User: My target is a bacterial transcriptional regulator of the ArsR family. What site does it offer this 87-residue minibinder?

Target: MFAAMGTESRLRIMQRLLASHPQGLVVGEIQAALGLSGSNLSHHLDKLRIEGLVRVEREGTFLRYRANAAALQQLLAFLYAECCSRSTAVNPRAILKLNK

Starting binder: NNLERDAKMGIKMQEMMVKFLLDIAVAKGEISEDEGKEFLEEFKKFLKENADAVGKGFKRVKKGVKKNEGMTDVQKMLFLQISEKLQ

This is the structural model for those sequences.
């Protein structure tokens, strides 16, 4: 129950960061968009950073978070290869090329 | 029907991921919004035409996540987060 609520918050964070890629969002923008408390958001961002799903960069007094879009591309390639590697009718390699 | 459920989940997951990547490519100006929509529709059609293979592949990926095989920790966490949302 609590894990599912935490996972939903982290997924919402990831969706916002992916939508803003490559620019990403500073913490205040994420907090405003999702309505999370500062400590709750900080906890989730730290978990995502440790897991390699986001990256953080200091911009003066602010921290900017960016999604690891390459990780999403690699997961898609893995899933596609498990089902569909012999078919080339629609090629996710073109998607991977576009997001290099 | 477990295969049918796995196929639906696998299709939804791959469609969601392709849409995210296409939206990024559109935002970067690498393709137009119309080109992204056309690609996504062709991808959706391909997945539906291959639903059984998608279901079998999704089942294997789920087993691999449980066994810590074939995926990095980052990929496992992303897979689990998306799977929970789609349920």
């Amino acid at each position: 129950m609590f894990a599912a609520m935490g996972t939903e918050s982290r997924l919402r964070i990831m969706q916002r960061l992916l939508a803003s890629h490559p620019q990403g969002l500073v913490v205040g923008e994420i907090q405003a968009a999702l309505g999370l408390s500062g400590s709750n958001l900080s906890h989730h961002l730290d978990k995502l950073r440790i897991e390699g799903l986001v990256r953080v960069e200091r911009e003066g007094t602010f921290l900017r978070y960016r999604a690891n879009a390459a990780a999403l591309q690699q997961l898609l390639a893995f899933l596609y290869a498990e089902c569909c590697s012999r078919s080339t009718a629609v090629n996710p390699r073109a998607i991977l090329k576009l997001n290099k | 029907n477990n295969l049918e459920r796995d196929a639906k989940m696998g299709i939804k997951m791959q469609e969601m991921m392709v849409k995210f990547l296409l939206d990024i490519a559109v935002a970067k100006g690498e393709i137009s919004e119309d080109e992204g929509k056309e690609f996504l529709e062709e991808f959706k059609k391909f997945l539906k035409e291959n639903a059984d293979a998608v279901g079998k592949g999704f089942k294997r990926v789920k087993k691999g996540v449980k066994k810590n095989e074939g995926m990095t920790d980052v990929q496992k966490m992303l897979f689990l987060q998306i799977s929970e949302k789609l349920q």

Model: The site is mostly helical and hydrophobic, running through target Leu72, Leu75, Leu76 and Leu79, with polar residues and the C-terminal tail around it. All three binder helices touch it. The structures and binding effects here are computed predictions, so experiments might show something different.

User: What does mutating binder valine 18 to alanine do? It sits in helix 1, against target Leu76 and Ile95.

Model: The modelled interface improves, and this variant becomes the reference, the design that further mutations build on and are compared with. Ala18 only grazes target Leu76, so added contact does not explain the gain. A smaller side chain may let the helix settle more comfortably.

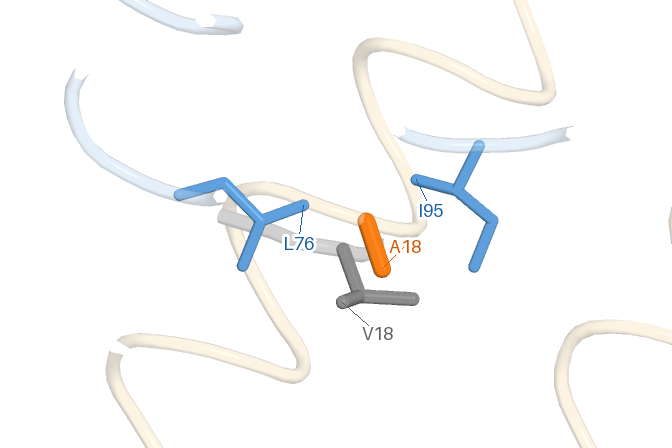
Valine 18 to alanine beside target Leu76 and Ile95, with the old side chain gray, the new one orange and target residues blue. Here and below, any dashes link polar atoms that lie close in one sampled model; the text goes by what most predictions agree on, which may be fewer bonds.

User: What about leucine 78 to alanine, in helix 3? The leucine rests on target Leu72 and Leu75.

Model: This variant is predicted to bind more weakly, so Leu78 stays. Its position on the target is too uncertain to describe new contacts. Shortening the side chain probably leaves a gap among the target's leucines.

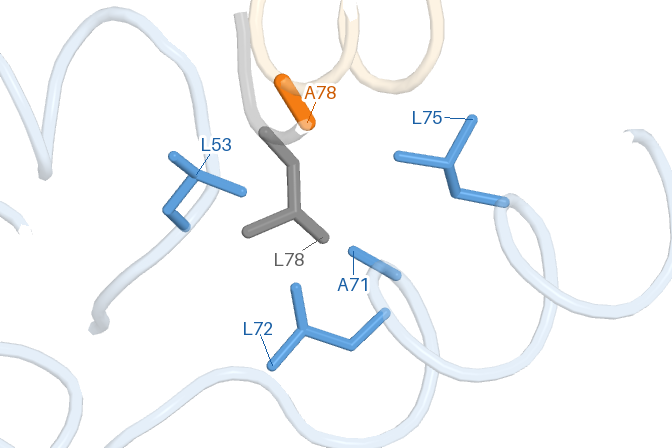
Leucine 78 to alanine, with target Leu53, Ala71, Leu72 and Leu75.

User: And methionine 17 to leucine? From helix 1, the methionine reaches target Leu72, Leu75, Leu76 and Leu79.

Model: Predicted binding is about the same, and the reference stands. Leu17 keeps those partners except Leu79. Elsewhere, binder Gln81 picks up target Thr7, while binder Phe20 leaves target Leu72. Another hydrophobic side chain of similar size seems to serve this patch equally well.

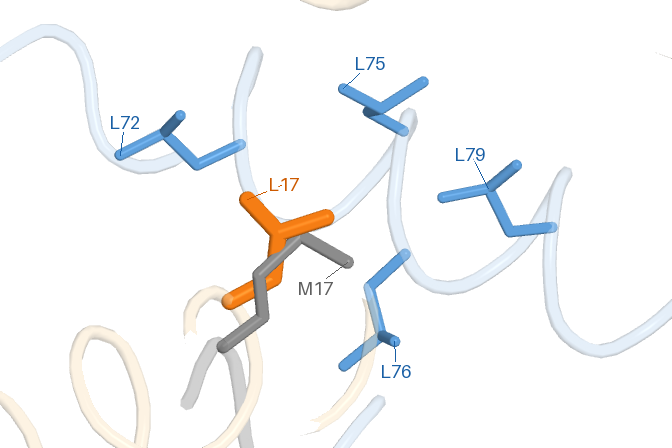
Methionine 17 to leucine among target Leu72, Leu75, Leu76 and Leu79.

User: How does glutamine 81 to alanine fare? This helix 3 residue only brushes target Arg10, Leu11, Met14 and Leu53.

Model: It is a better predicted binder and becomes the reference. The Ala81 backbone hydrogen-bonds to target Gln15, and binder Phe20 gains target His21 and Ala69, although some helix 3 contacts drop away. Removing a long, poorly engaged polar side chain may allow the binder to reseat itself.

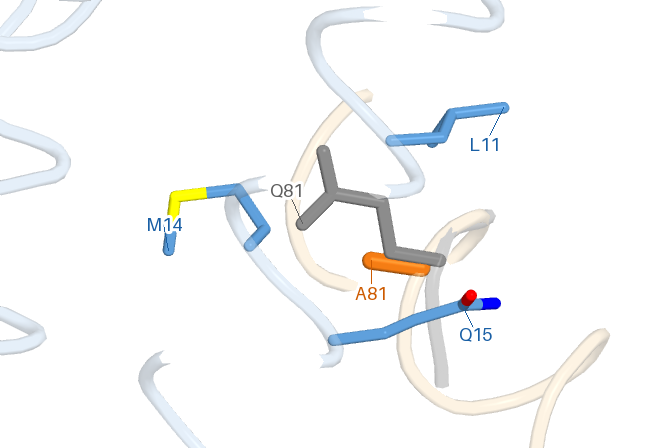
Glutamine 81 to alanine near target Leu11, Met14 and Gln15, with the old binder laid onto the new pose.

User: In helix 2, Phe46 lies against target Tyr80, Cys84, Ala89 and Val90. What comes of phenylalanine 46 to methionine?

Model: The modelled interface holds level, and the mutation is not kept. Met46 retains target Tyr80 and Val90, while binder Phe20 adds a backbone hydrogen bond to target His21. A flexible hydrophobic chain can apparently stand in for the ring.

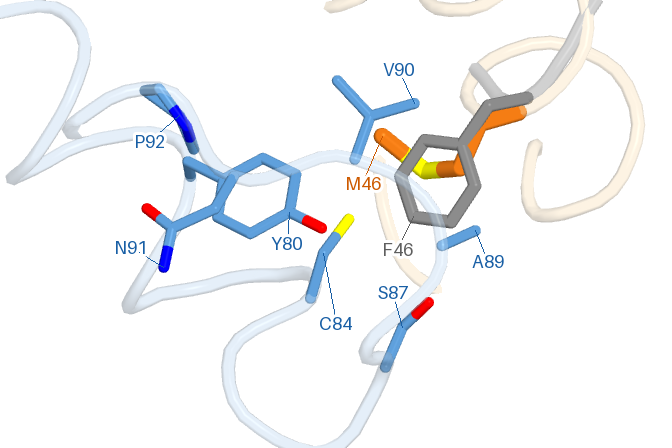
Phenylalanine 46 to methionine, with target residues including Tyr80, Cys84, Ala89 and Val90.

User: Suppose methionine 17 to isoleucine comes with phenylalanine 39 to lysine. Met17 covers the target's leucine patch, and Phe39, in helix 2, touches target Ala94 and Ile95.

Model: The variant is predicted to bind more tightly, and both mutations carry forward. Ile17 contacts target Leu72, Leu75 and Leu76. Lys39 hydrogen-bonds to the backbone of target Lys97 and leans on Leu98, while binder Ala18, Leu21 and Leu22 all gain target Leu96. Lysine may suit the tail by offering both a hydrocarbon stem and a hydrogen-bonding tip, but neither mutation can be credited separately.

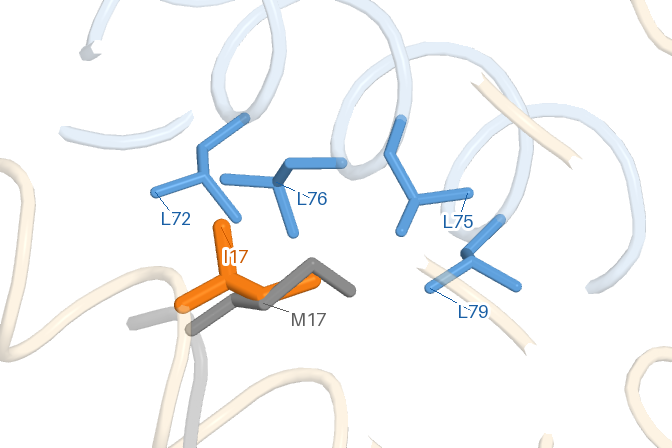
Methionine 17 to isoleucine, with target Leu72, Leu75, Leu76 and Leu79.

User: What happens with glutamine 14 to leucine? The glutamine, in helix 1, meets target Leu76 and Leu79.

Model: The modelled interface deteriorates, so Gln14 remains. Leu14 touches only target Leu79, and binder Phe43 also loses target Leu76. Although the surroundings are hydrophobic, branched leucine may fit less well than the more slender glutamine.

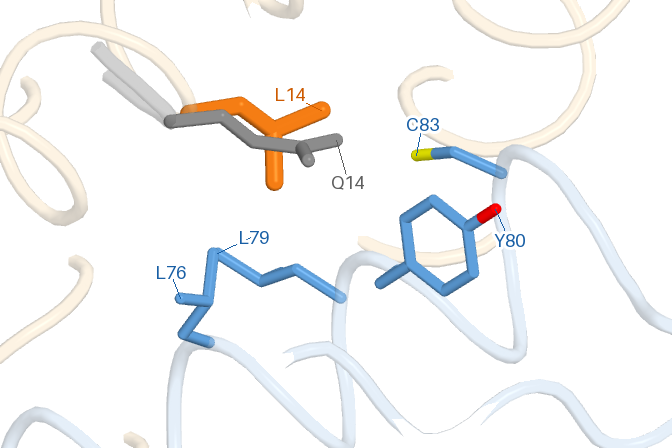
Glutamine 14 to leucine beside target Leu76, Leu79, Tyr80 and Cys83.

User: Glu84 in helix 3 forms a salt bridge with target Arg12 and a hydrogen bond with Gln15. What does glutamate 84 to lysine give?

Model: It gives a poorer predicted binder, which is set aside. Lys84 loses both interactions and merely skims target Gln15, and some distant contacts with the target's tail disappear too. A positive charge is probably unwelcome beside target Arg12.

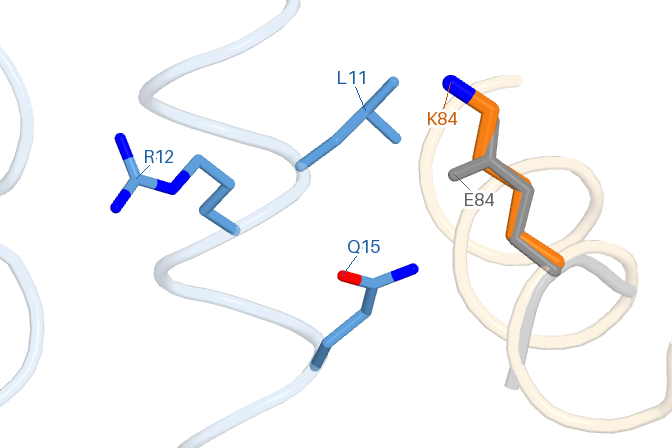
Glutamate 84 to lysine near target Leu11, Arg12 and Gln15.

User: How about glutamate 42 to aspartate together with valine 74 to isoleucine? Glu42 in helix 2 lies along target Lys97 and pairs with its charge, while Val74 in helix 3 touches target Glu51 and Leu53.

Model: Predicted binding weakens, and neither mutation is kept. Asp42 has no lasting target contact, whereas Ile74 keeps the valine's partners. Aspartate may be too short for the salt bridge, though the extra bulk at position 74 could also contribute.

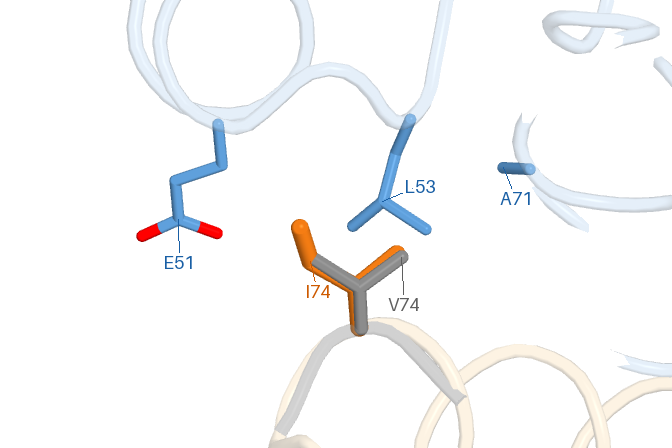
Valine 74 to isoleucine, with target Glu51, Leu53 and Ala71.

User: And arginine 60 to alanine? This helix 2 arginine makes a salt bridge with target Glu82 and hydrogen-bonds to its backbone.

Model: The variant is expected to bind more weakly, so the reference keeps Arg60. Ala60 hardly reaches target Glu82, and helix 1 loses some packing as well. The likely cause is that alanine has neither the length nor the charge to hold the glutamate.

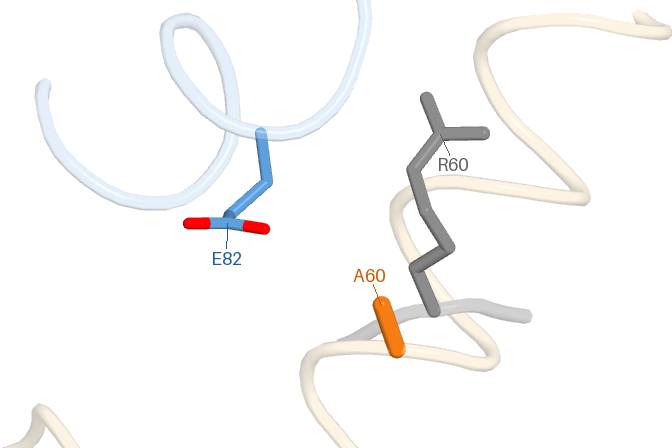
Arginine 60 to alanine opposite target Glu82.

User: Binder Phe79, in helix 3, sits against target Leu79. What is the effect of phenylalanine 79 to leucine?

Model: The modelled interface deteriorates sharply, and Phe79 stays. The new leucine makes only glancing contact with target Leu75 and Leu79, and binder Met77 loses target Arg10. The ring probably fills space that leucine cannot, and may brace helix 3, although the contact changes alone hardly account for so large an effect.

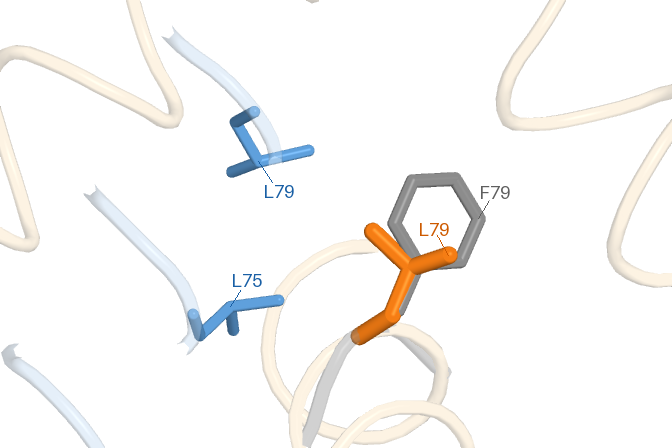
Binder phenylalanine 79 to leucine, with target Leu75 and Leu79.

User: What about glutamate 30 to glutamine? Glu30, in the loop after helix 1, forms a salt bridge with target Arg93.

Model: This is a poorer predicted binder, and the reference is unchanged. Gln30 finds no stable partner, and binder Ala18, Leu21 and Leu22 lose target Leu96. Since glutamine is nearly the same size, the charge is probably what matters, perhaps by holding the target's tail in place.

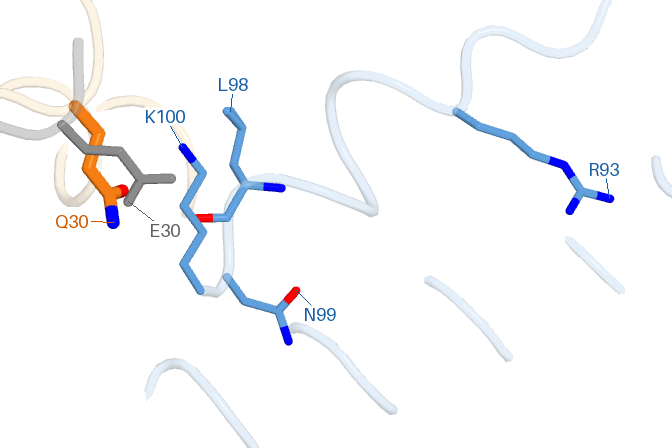
Glutamate 30 to glutamine, with target Arg93, Leu98, Asn99 and Lys100.

User: Ile82 in helix 3 lightly touches target Leu18, Leu72 and Leu75. How does isoleucine 82 to phenylalanine do?

Model: Binding is predicted to be weaker, so Ile82 is retained. Phe82 does settle against target Leu18 and Leu72, while binder Glu42 loses its packing with target Lys97. The local contacts do not explain the result, but accommodating the ring may carry a cost elsewhere.

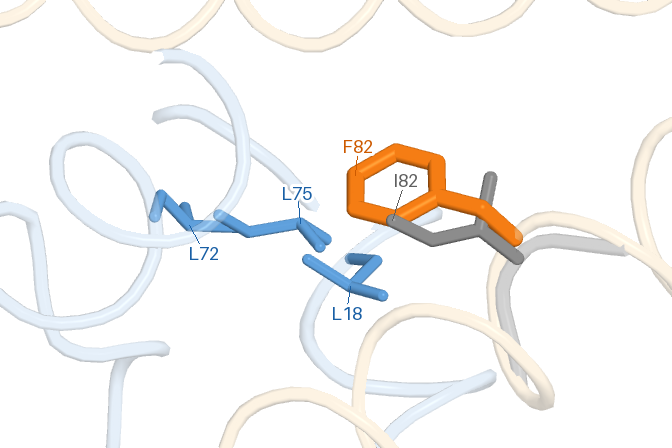
Isoleucine 82 to phenylalanine among target Leu18, Leu72 and Leu75.

User: What follows from isoleucine 31 to tryptophan? This loop residue rests on target Leu98.

Model: The modelled interface deteriorates, and the mutation is dropped. Trp31 still touches target Leu98, and binder Phe46 gains target Val90, but binder Ala18, Leu21 and Leu22 part from target Leu96. The bulky indole may displace the tail from helix 1.

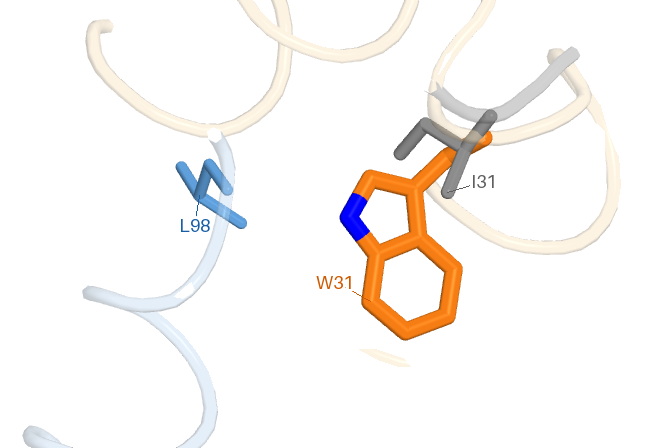
Isoleucine 31 to tryptophan beside target Leu98.

User: And phenylalanine 20 to asparagine? Phe20 in helix 1 contacts target Leu18, His21, Ala67, Ala69 and Leu72, with a backbone hydrogen bond to that histidine.

Model: The variant is predicted to bind more weakly, leaving Phe20 in place. Asn20 keeps only a contact with target His21, and several links to the tail are lost. A small polar amide probably cannot cover the largely hydrophobic surface that the ring spans.

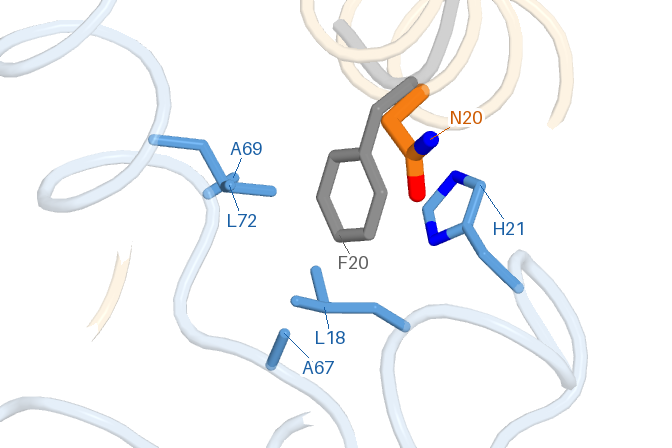
Phenylalanine 20 to asparagine, with target Leu18, His21, Ala67, Ala69 and Leu72.

User: Further along helix 1, Ile24 touches target His21 and Ala69, and Ala25 touches target Leu98. What if isoleucine 24 to phenylalanine is paired with alanine 25 to isoleucine?

Model: Together they make a poorer predicted binder, so neither carries forward. Phe24 keeps the same partners, but Ile25 leaves target Leu98 and only brushes Lys97. The salt bridge from binder Glu30 to target Arg93 also goes. Crowding of the tail at position 25 is plausible, though the effects of the mutations cannot be separated.

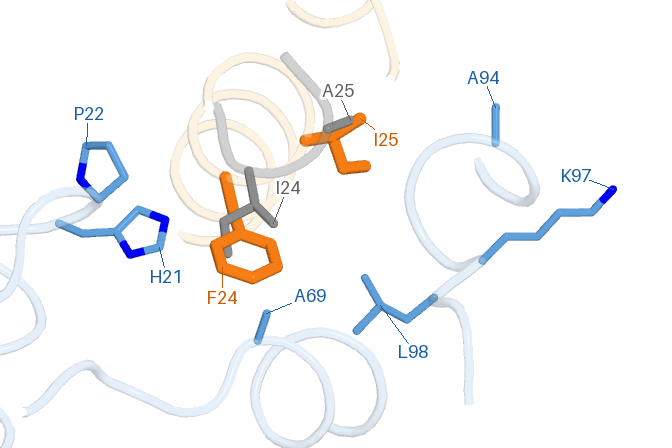
Isoleucine 24 to phenylalanine and alanine 25 to isoleucine, with target residues including His21, Ala69, Lys97 and Leu98.

User: What does isoleucine 24 to aspartate do, starting from those same contacts with target His21 and Ala69?

Model: The modelled interface improves greatly, and this variant is the new reference. Asp24 gives up target Ala69 but stays against His21 and now hydrogen-bonds to it. Binder Leu21 gains target Leu76, and binder Ala27 gains target Pro22. A short hydrogen-bond acceptor seems to suit this loop histidine better than hydrophobic bulk does.

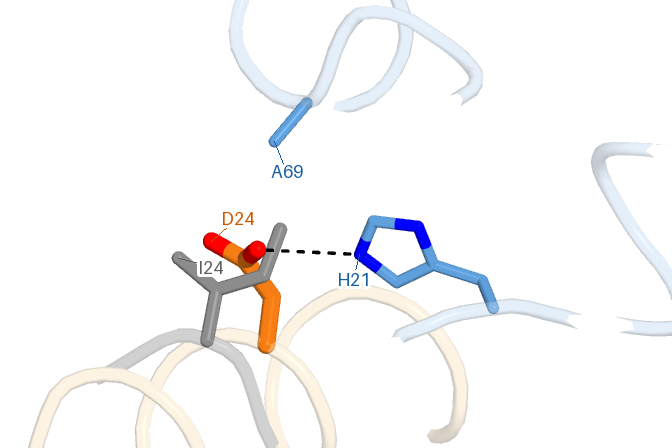
Isoleucine 24 to aspartate beside target His21 and Ala69.

User: How about glutamine 75 to valine? The glutamine, in helix 3, lies against target Leu75.

Model: Predicted binding is essentially unchanged, and the reference keeps Gln75. Val75 touches target Gln74, Leu75 and Phe78, and binder Val74 gains target Ala71. The added contacts may be offset by valine's lower preference for helices.

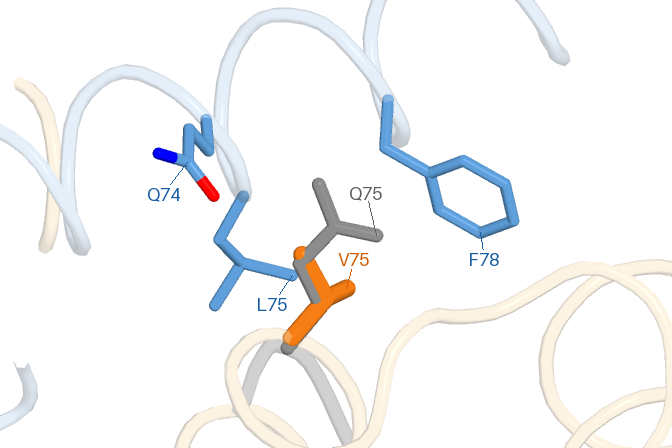
Binder glutamine 75 to valine, with target Gln74, Leu75 and Phe78.

User: And lysine 85 to leucine? Lys85, near the end of helix 3, touches target Gln15.

Model: It is a comparable predicted binder, so Lys85 stays. Leu85 keeps target Gln15 and adds Leu18. This peripheral position may be too exposed for extra hydrophobic contact to matter much.

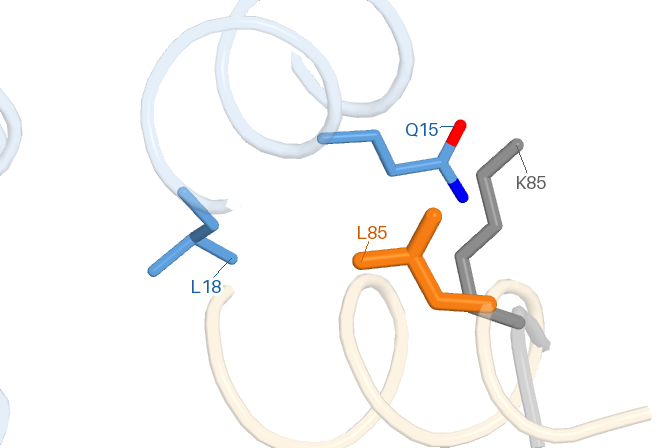
Lysine 85 to leucine near target Gln15 and Leu18.

User: Which design is best overall?

Model: It is the reference carrying methionine 17 to isoleucine, valine 18 to alanine, isoleucine 24 to aspartate, phenylalanine 39 to lysine and glutamine 81 to alanine. It is a far better predicted binder than the start, and its interface is modelled with confidence.

Its sequence: NNLERDAKMGIKMQEMIAKFLLDDAVAKGEISEDEGKEKLEEFKKFLKENADAVGKGFKRVKKGVKKNEGMTDVQKMLFLAISEKLQ

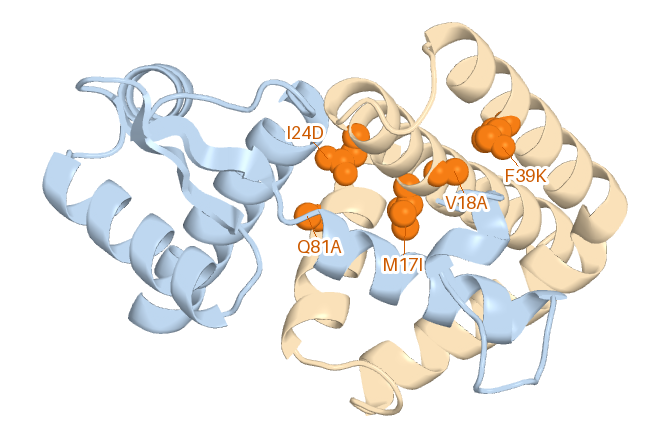
The whole final complex, with the target pale blue, the binder pale orange and side chains that differ from the start as orange spheres.

User: So what does this target want from a binder?

Model: The predictions favor a well-fitted hydrophobic center over the target's leucines. On the binder, that means rings at Phe20 and especially Phe79, a full-sized aliphatic side chain at Leu78, and a hydrophobic residue at position 17. Small alanines are favored at 18 and 81, and glutamine over leucine at 14.

Around that center, they favor matched polar partners: binder Asp24 with target His21, binder Glu30 with target Arg93, binder Arg60 with target Glu82, and binder Glu84 near target Arg12 and Gln15. Binder Lys39 and Glu42 both engage target Lys97, though their support comes only from paired mutations. Binder positions 46, 75 and 85 tolerate the substitutions tried.

The predictions disfavor shrinking the hydrophobic anchors, removing or reversing the paired charges, and putting large rings at binder positions 31 and 82. Added bulk at 25 may be unfavorable too. Extra contacts alone do not reliably improve predicted binding, which appears to depend more on each side chain's fit and on keeping the target's tail seated against the binder.